# Reading a minibinder's interface with the histidine kinase BarA

A methionine on a helix of BarA, a hybrid sensory histidine kinase from Rosistilla, sits in a hydrophobic patch bordered by charged side chains. A 94-residue minibinder covers this patch with its first and third helices.

Target sequence: MNEEHSLRFANALKRLSGDAELLTAMASIVSDDAPEIVTELETQLQAGDTTAIVAAAHKLKGMCSTFEEGHPVSLLEDVIHSARGGAVDEARITYSRCAPEIHELLQEIANLRDG

Starting binder sequence: SKEEQERLDKIRVIKIARIFFNIMSDDGGENDTPEQIEAKKKKLREALEKMAEFAKTSPVVLKALKDNIRFLLENSDNKYALEVVKEIAEKVFS

Structure prediction before any mutation:
Amino acid sequence: MNEEHSLRFANALKRLSGDAELLTAMASIVSDDAPEIVTELETQLQAGDTTAIVAAAHKLKGMCSTFEEGHPVSLLEDVIHSARGGAVDEARITYSRCAPEIHELLQEIANLRDG
Amino acid sequence: SKEEQERLDKIRVIKIARIFFNIMSDDGGENDTPEQIEAKKKKLREALEKMAEFAKTSPVVLKALKDNIRFLLENSDNKYALEVVKEIAEKVFS
């Protein structure tokens, strides 16, 4: 993990008491698992299956929350709330607003794996 | 040897991280029967007790376990998992 990447996730590292090896292990797990979860969320948002939307969005939020507590991860909670209420169109709009930044965050997390 | 212990520590740190990501990713049993929830609790308890045993003789594993417990208690609303993790925390932090 180089110095630039350490600065991007300094708060996450601080929460782990400076344990860069643990943060890198967590980054590896997220990078392995999250792309499939993103695909599932996007598929289910298109299908309108609210139970599946909630499940996928919750998984994604849980994986990303170690690395980012606020925007764009916080908008996944709004996706969950909208889908639980049956408001699929609202969930789709909310996701469209955060999706580019979610993908960017996942790329930044993947860059931590360098070692 | 030191090198073998360091390798085992890394394996166990990764396993701890995956256990806690699975908790953070779980919906807290929203769509599970009570029997399914109890099975999940049993599996979680067994996995965490095993890590807690390793933590008795490994400061690296202990630190990873403590850090992940702290993070979960601050950031998760998964009721059944929090029940189990609080049990383990009592053993680990005592």

The methionine is target M26, and binder A17 and F21 rest against it. All structures and binding outcomes here are computer predictions, with nothing measured.

## Helices 1 and 3 facing target R15 to L22

The first variant changes N to Y at position 75 in binder helix 3, where the asparagine has no lasting target contact. Predicted binding improves greatly relative to the start, and Y75 is kept. The tyrosine lies against target R15, and binder F71 gains R15 and L16, although binder V13 and D67 lose some contacts. The ring probably offers the arginine a surface that asparagine cannot.

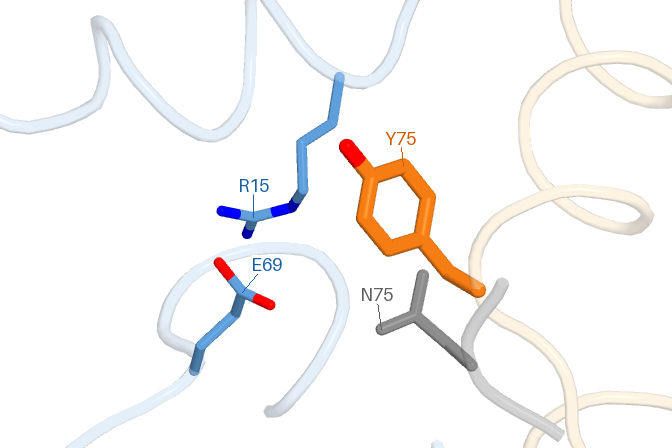
N to Y at position 75, with the old side chain gray, the new one orange, and target R15 and E69 blue. Throughout, dashed lines are the polar contacts of just the one model drawn; only those that persist from model to model count as bonds in the text.

Next comes V to R at position 13 in helix 1, where valine only grazes target L22 and A25. Following this substitution, the modelled complex binds far less well, so V13 stays. The arginine forms a salt bridge with target D19, but binder F71 loses target L16. The new charge pair may disturb the neighbouring fit.

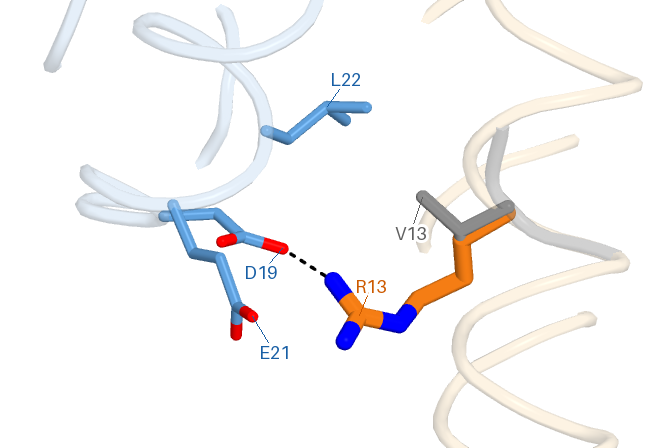
V to R at position 13 near target D19, E21 and L22, with the old binder overlaid on the new pose.

Y to D at position 75 removes the ring lying against target R15. In predicted binding, the best design so far holds a large advantage. The aspartate merely brushes target K61. Its charge complements R15, but it seems too short to get there.

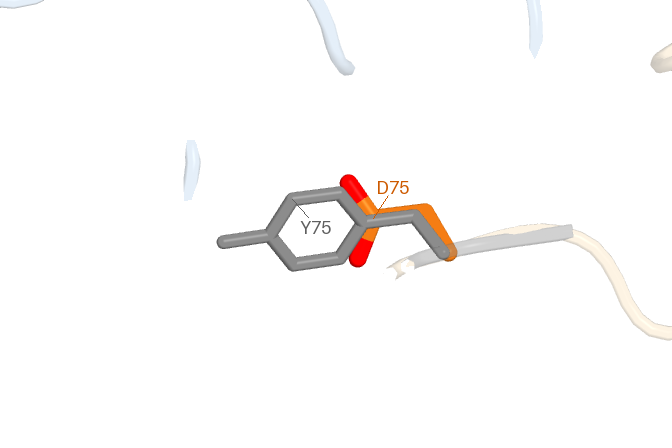
Y to D at position 75, with the old binder overlaid on the new pose.

V to L at position 13 lengthens the side chain that skims target L22 and A25. Swapped into the best design so far, it sharply impairs computed binding. The binder shifts, leucine hardly reaches target S17 and L22, and the salt bridges from binder R18 to target D33 and binder K63 to target D19 break. Leucine's shape may be hard to accommodate in the original pose.

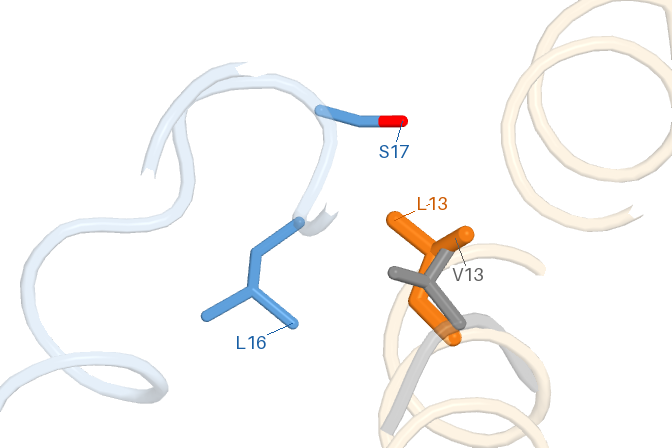
V to L at position 13 near target L16 and S17, with the old binder overlaid on the new pose.

K to N at position 63 replaces the helix 3 lysine paired with target D19. Predicted binding is much weakened relative to the best design so far. The asparagine makes only glancing contact with target S17, the pose moves, and binder R18 loses target D33. A long side chain reaching D19 likely helps keep the binder aligned.

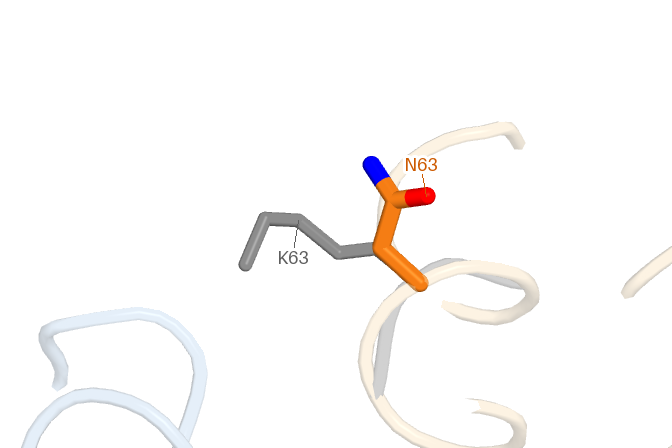
K to N at position 63, with the old binder overlaid on the new pose.

## The loop beside target R84

E to Q at position 30 neutralizes a binder loop residue that forms a salt bridge with target R84. Afterward, the complex shows essentially unchanged computed binding, and E30 stays. Glutamine hydrogen-bonds to the same arginine, suggesting that a polar partner is enough.

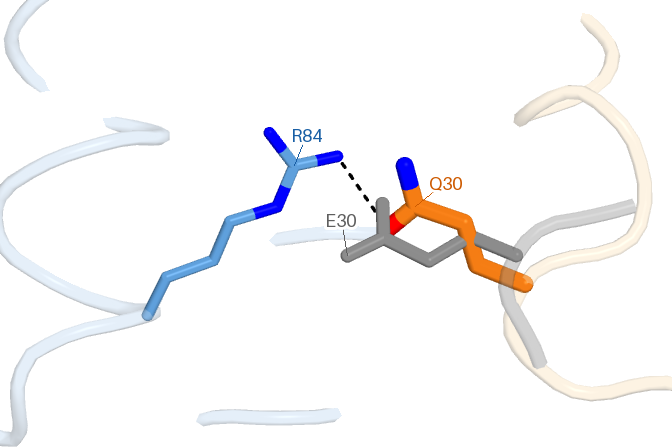
E to Q at position 30 beside target R84.

## Around target L16, D19 and L22

D to A at position 67 removes a helix 3 carboxylate pressed against the similarly charged target D19. Against the best design so far, the predicted advantage goes to the variant, and A67 is carried forward. Alanine contacts target L16, while binder V13 and A17 settle against target L22 and M26. Binder K63 still touches D19 but loses its salt bridge. Relief of charge repulsion plausibly outweighs that loss.

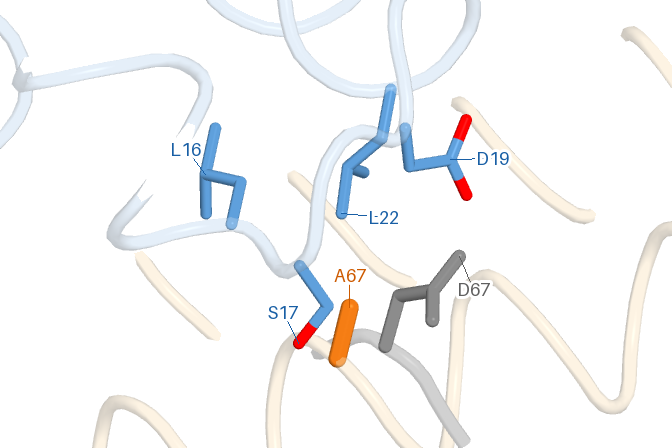
D to A at position 67 among target L16, S17, D19 and L22.

A to L at position 67 enlarges the side chain touching target L16. Introduced into the best design so far, it severely impairs modelled binding. Leucine reaches target L16, D19 and L22, but binder V13 loses L22. The extra contacts may reflect crowding in a space better suited to a methyl group.

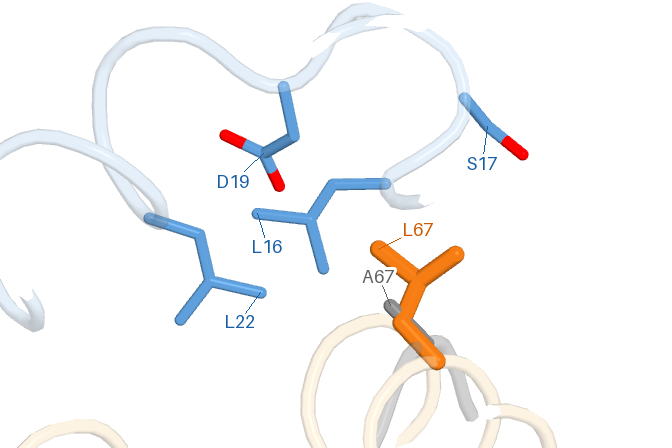
A to L at position 67 among target L16, S17, D19 and L22.

Y to E at position 75 exchanges the ring on target R15 for an acid. Predicted binding is about level with the best design so far, which keeps Y75. Glutamate forms a salt bridge with R15, though it also approaches the negative target E69. Tyrosine and glutamate both engage R15 while the shorter asparagine and aspartate do not, so reach appears to matter.

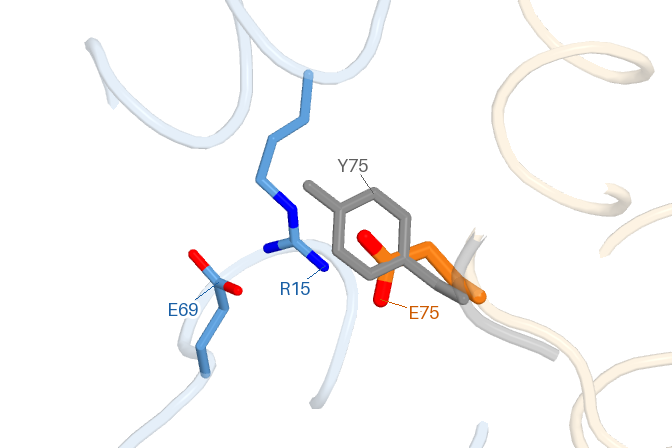
Y to E at position 75 with target R15 and E69.

V to M at position 13 replaces a valine that now rests on target L22. With this substitution, the modelled complex binds about as well, and V13 stays. Methionine spreads over target E21, L22 and A25. Being flexible and uncharged may let it fit where leucine and arginine fare poorly, although those variants predate A67.

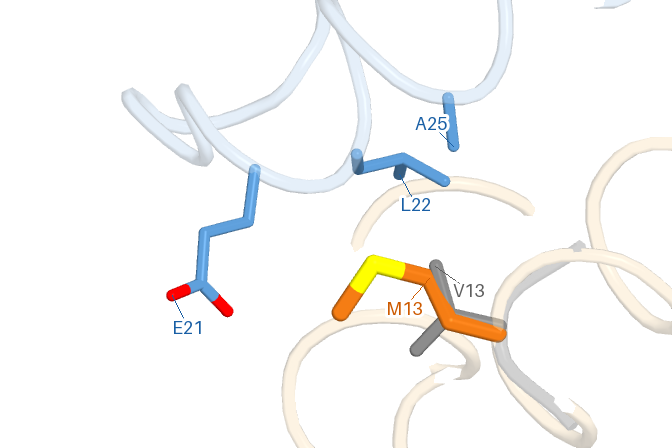
V to M at position 13 with target E21, L22 and A25.

A to N at position 64 alters a helix 3 residue in faint contact with target D19 and L22. The predicted comparison strongly favors the best design so far. Asparagine meets L22, but binder V13 loses that residue and binder A67 loses target L16. A larger polar group probably wedges these hydrophobic contacts apart.

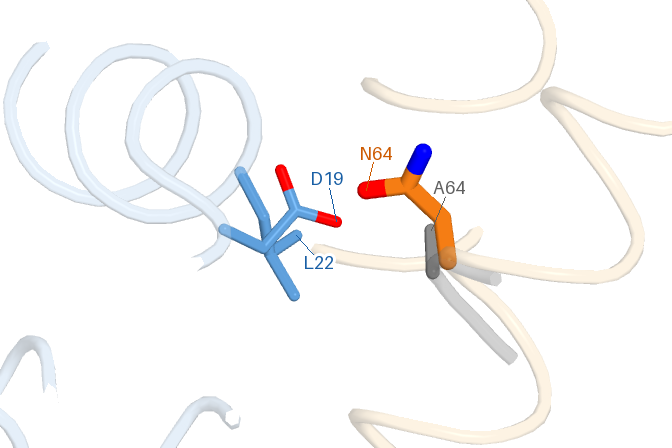
A to N at position 64 beside target D19 and L22.

## Helix 1 over target M26 and I29, and neighbouring helix 2

R to F at position 18 replaces a helix 1 arginine that lies along target I29 and pairs with target D33. Placed in the best design so far, it greatly reduces predicted binding. Phenylalanine keeps I29 but cannot form the salt bridge. The binder shifts, its F20 losing target M26 and its F21 losing I29, which suggests that arginine helps position the helix.

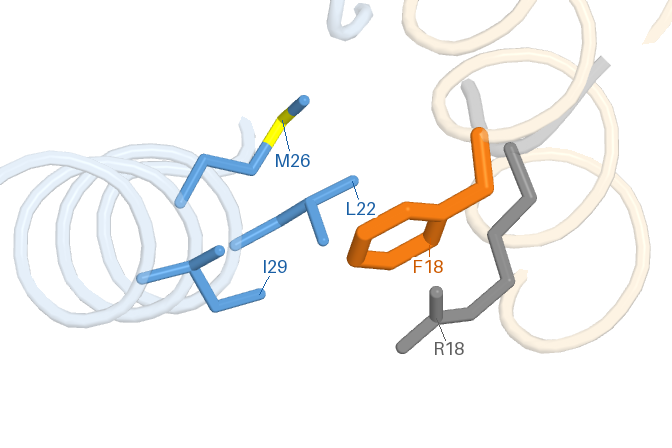
R to F at position 18 near target L22, M26 and I29, with the old binder overlaid on the new pose.

K to E at position 50 reverses a charge on helix 2, where lysine has no consistent target partner. Computed binding is effectively unchanged from the best design so far, and K50 stays. Glutamate finds no partner either, which likely explains the tolerance.

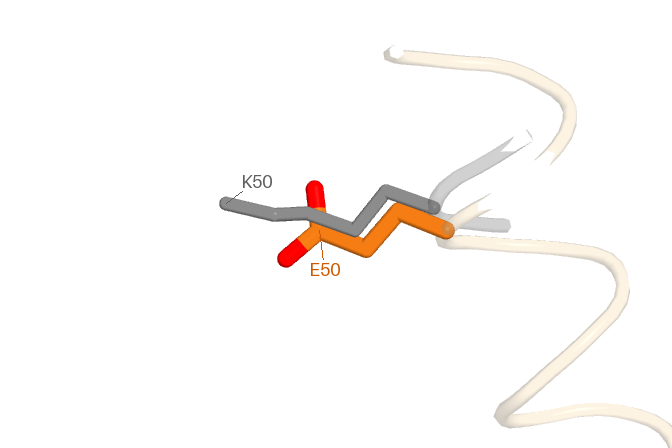
K to E at position 50 of the binder.

A to M at position 17 enlarges the helix 1 residue resting on target M26. Following this substitution, the complex shows much poorer predicted binding. Methionine touches target L22, A25, M26 and I29, but binder S25 loses a backbone hydrogen bond to target H58, and binder A67 loses target L16. Bulk at the centre may prop the surfaces apart elsewhere.

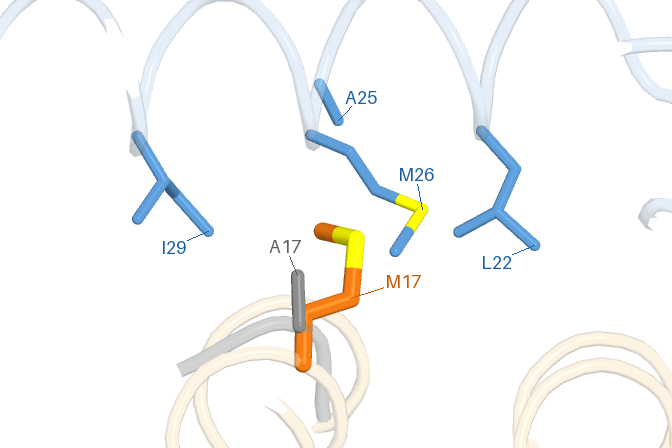
A to M at position 17 among target L22, A25, M26 and I29.

R to S at position 18 shortens the side chain spanning target I29 and D33. The best design so far has the advantage in modelled binding, by less than it does over phenylalanine. Serine scarcely reaches I29 and loses D33. Both replacements give up the salt bridge, pointing to it as a shared cause.

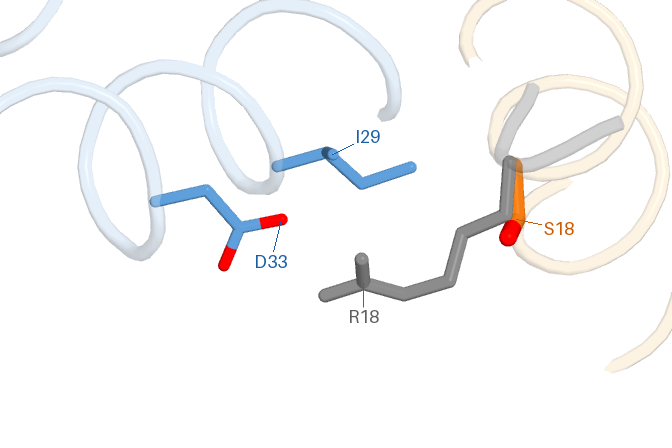
R to S at position 18 with target I29 and D33.

## The rings beside target T66

F to H at position 20 changes a helix 1 ring that contacts target M26 and T66. Swapped into the best design so far, it greatly boosts predicted binding, and H20 is kept. Histidine stays against M26 and hydrogen-bonds to T66, while binder A17 gains target A25 and binder A67 loses target L16. The polar ring probably satisfies the threonine hydroxyl while still covering the methionine.

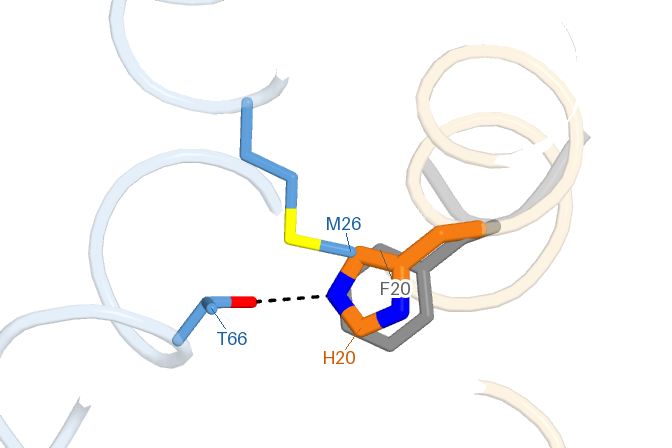
F to H at position 20 with target M26 and T66.

F to W at position 71 enlarges the helix 3 ring touching target R15, L16 and T66. Predicted binding is about the same as for the best design so far, so F71 stays. Tryptophan meets the same residues, and its extra surface apparently adds little.

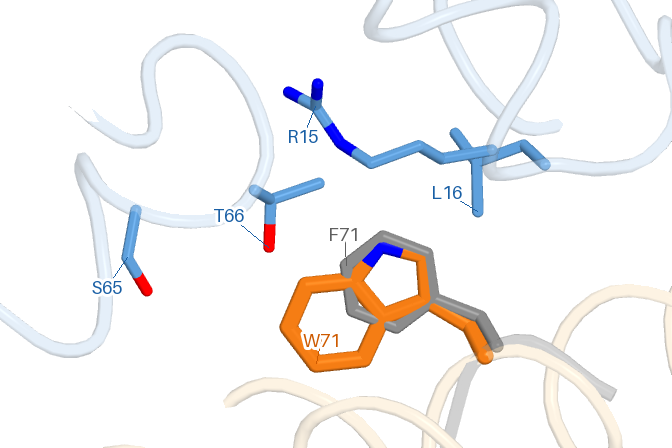
F to W at position 71 among target R15, L16, S65 and T66.

## The whole interface

The best design overall carries N to Y at position 75, D to A at position 67 and F to H at position 20. It is predicted to bind far better than the start, with a confidently modelled interface.

Final binder sequence: SKEEQERLDKIRVIKIARIHFNIMSDDGGENDTPEQIEAKKKKLREALEKMAEFAKTSPVVLKALKANIRFLLEYSDNKYALEVVKEIAEKVFS

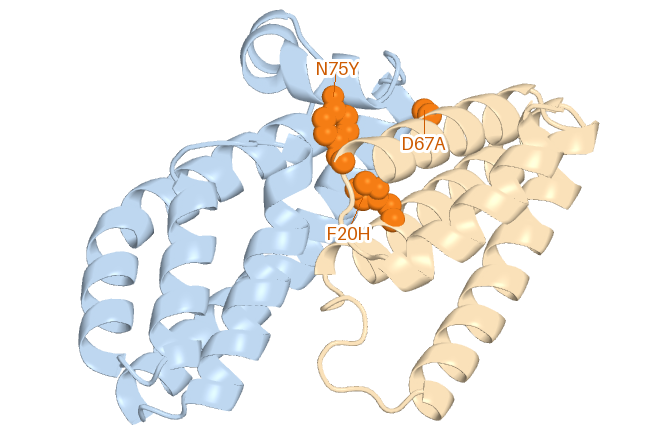
The final complex, with the target pale blue, the binder pale orange and side chains that differ from the start as orange spheres.

The predictions favor a snug hydrophobic centre with well-matched polar partners around it. Binder F21, never varied here, covers target M26, I29, V30, M63 and T66. Beside it, position 20 does better with a ring that can hydrogen-bond to T66, and position 71 accepts phenylalanine or tryptophan.

At the rim, the favored binder side chains are long enough to reach their partners: arginine at 18 for target D33, lysine at 63 for target D19, tyrosine or glutamate at 75 for target R15, and glutamate or glutamine at 30 for target R84.

Where the helices approach closely, the predictions favor alanine at binder positions 17, 64 and 67, and valine or methionine over leucine or arginine at 13. They argue against an acid at 67 beside target D19, short side chains at 18, 63 and 75, and extra bulk at the alanine positions, even when the larger residue touches more of the target.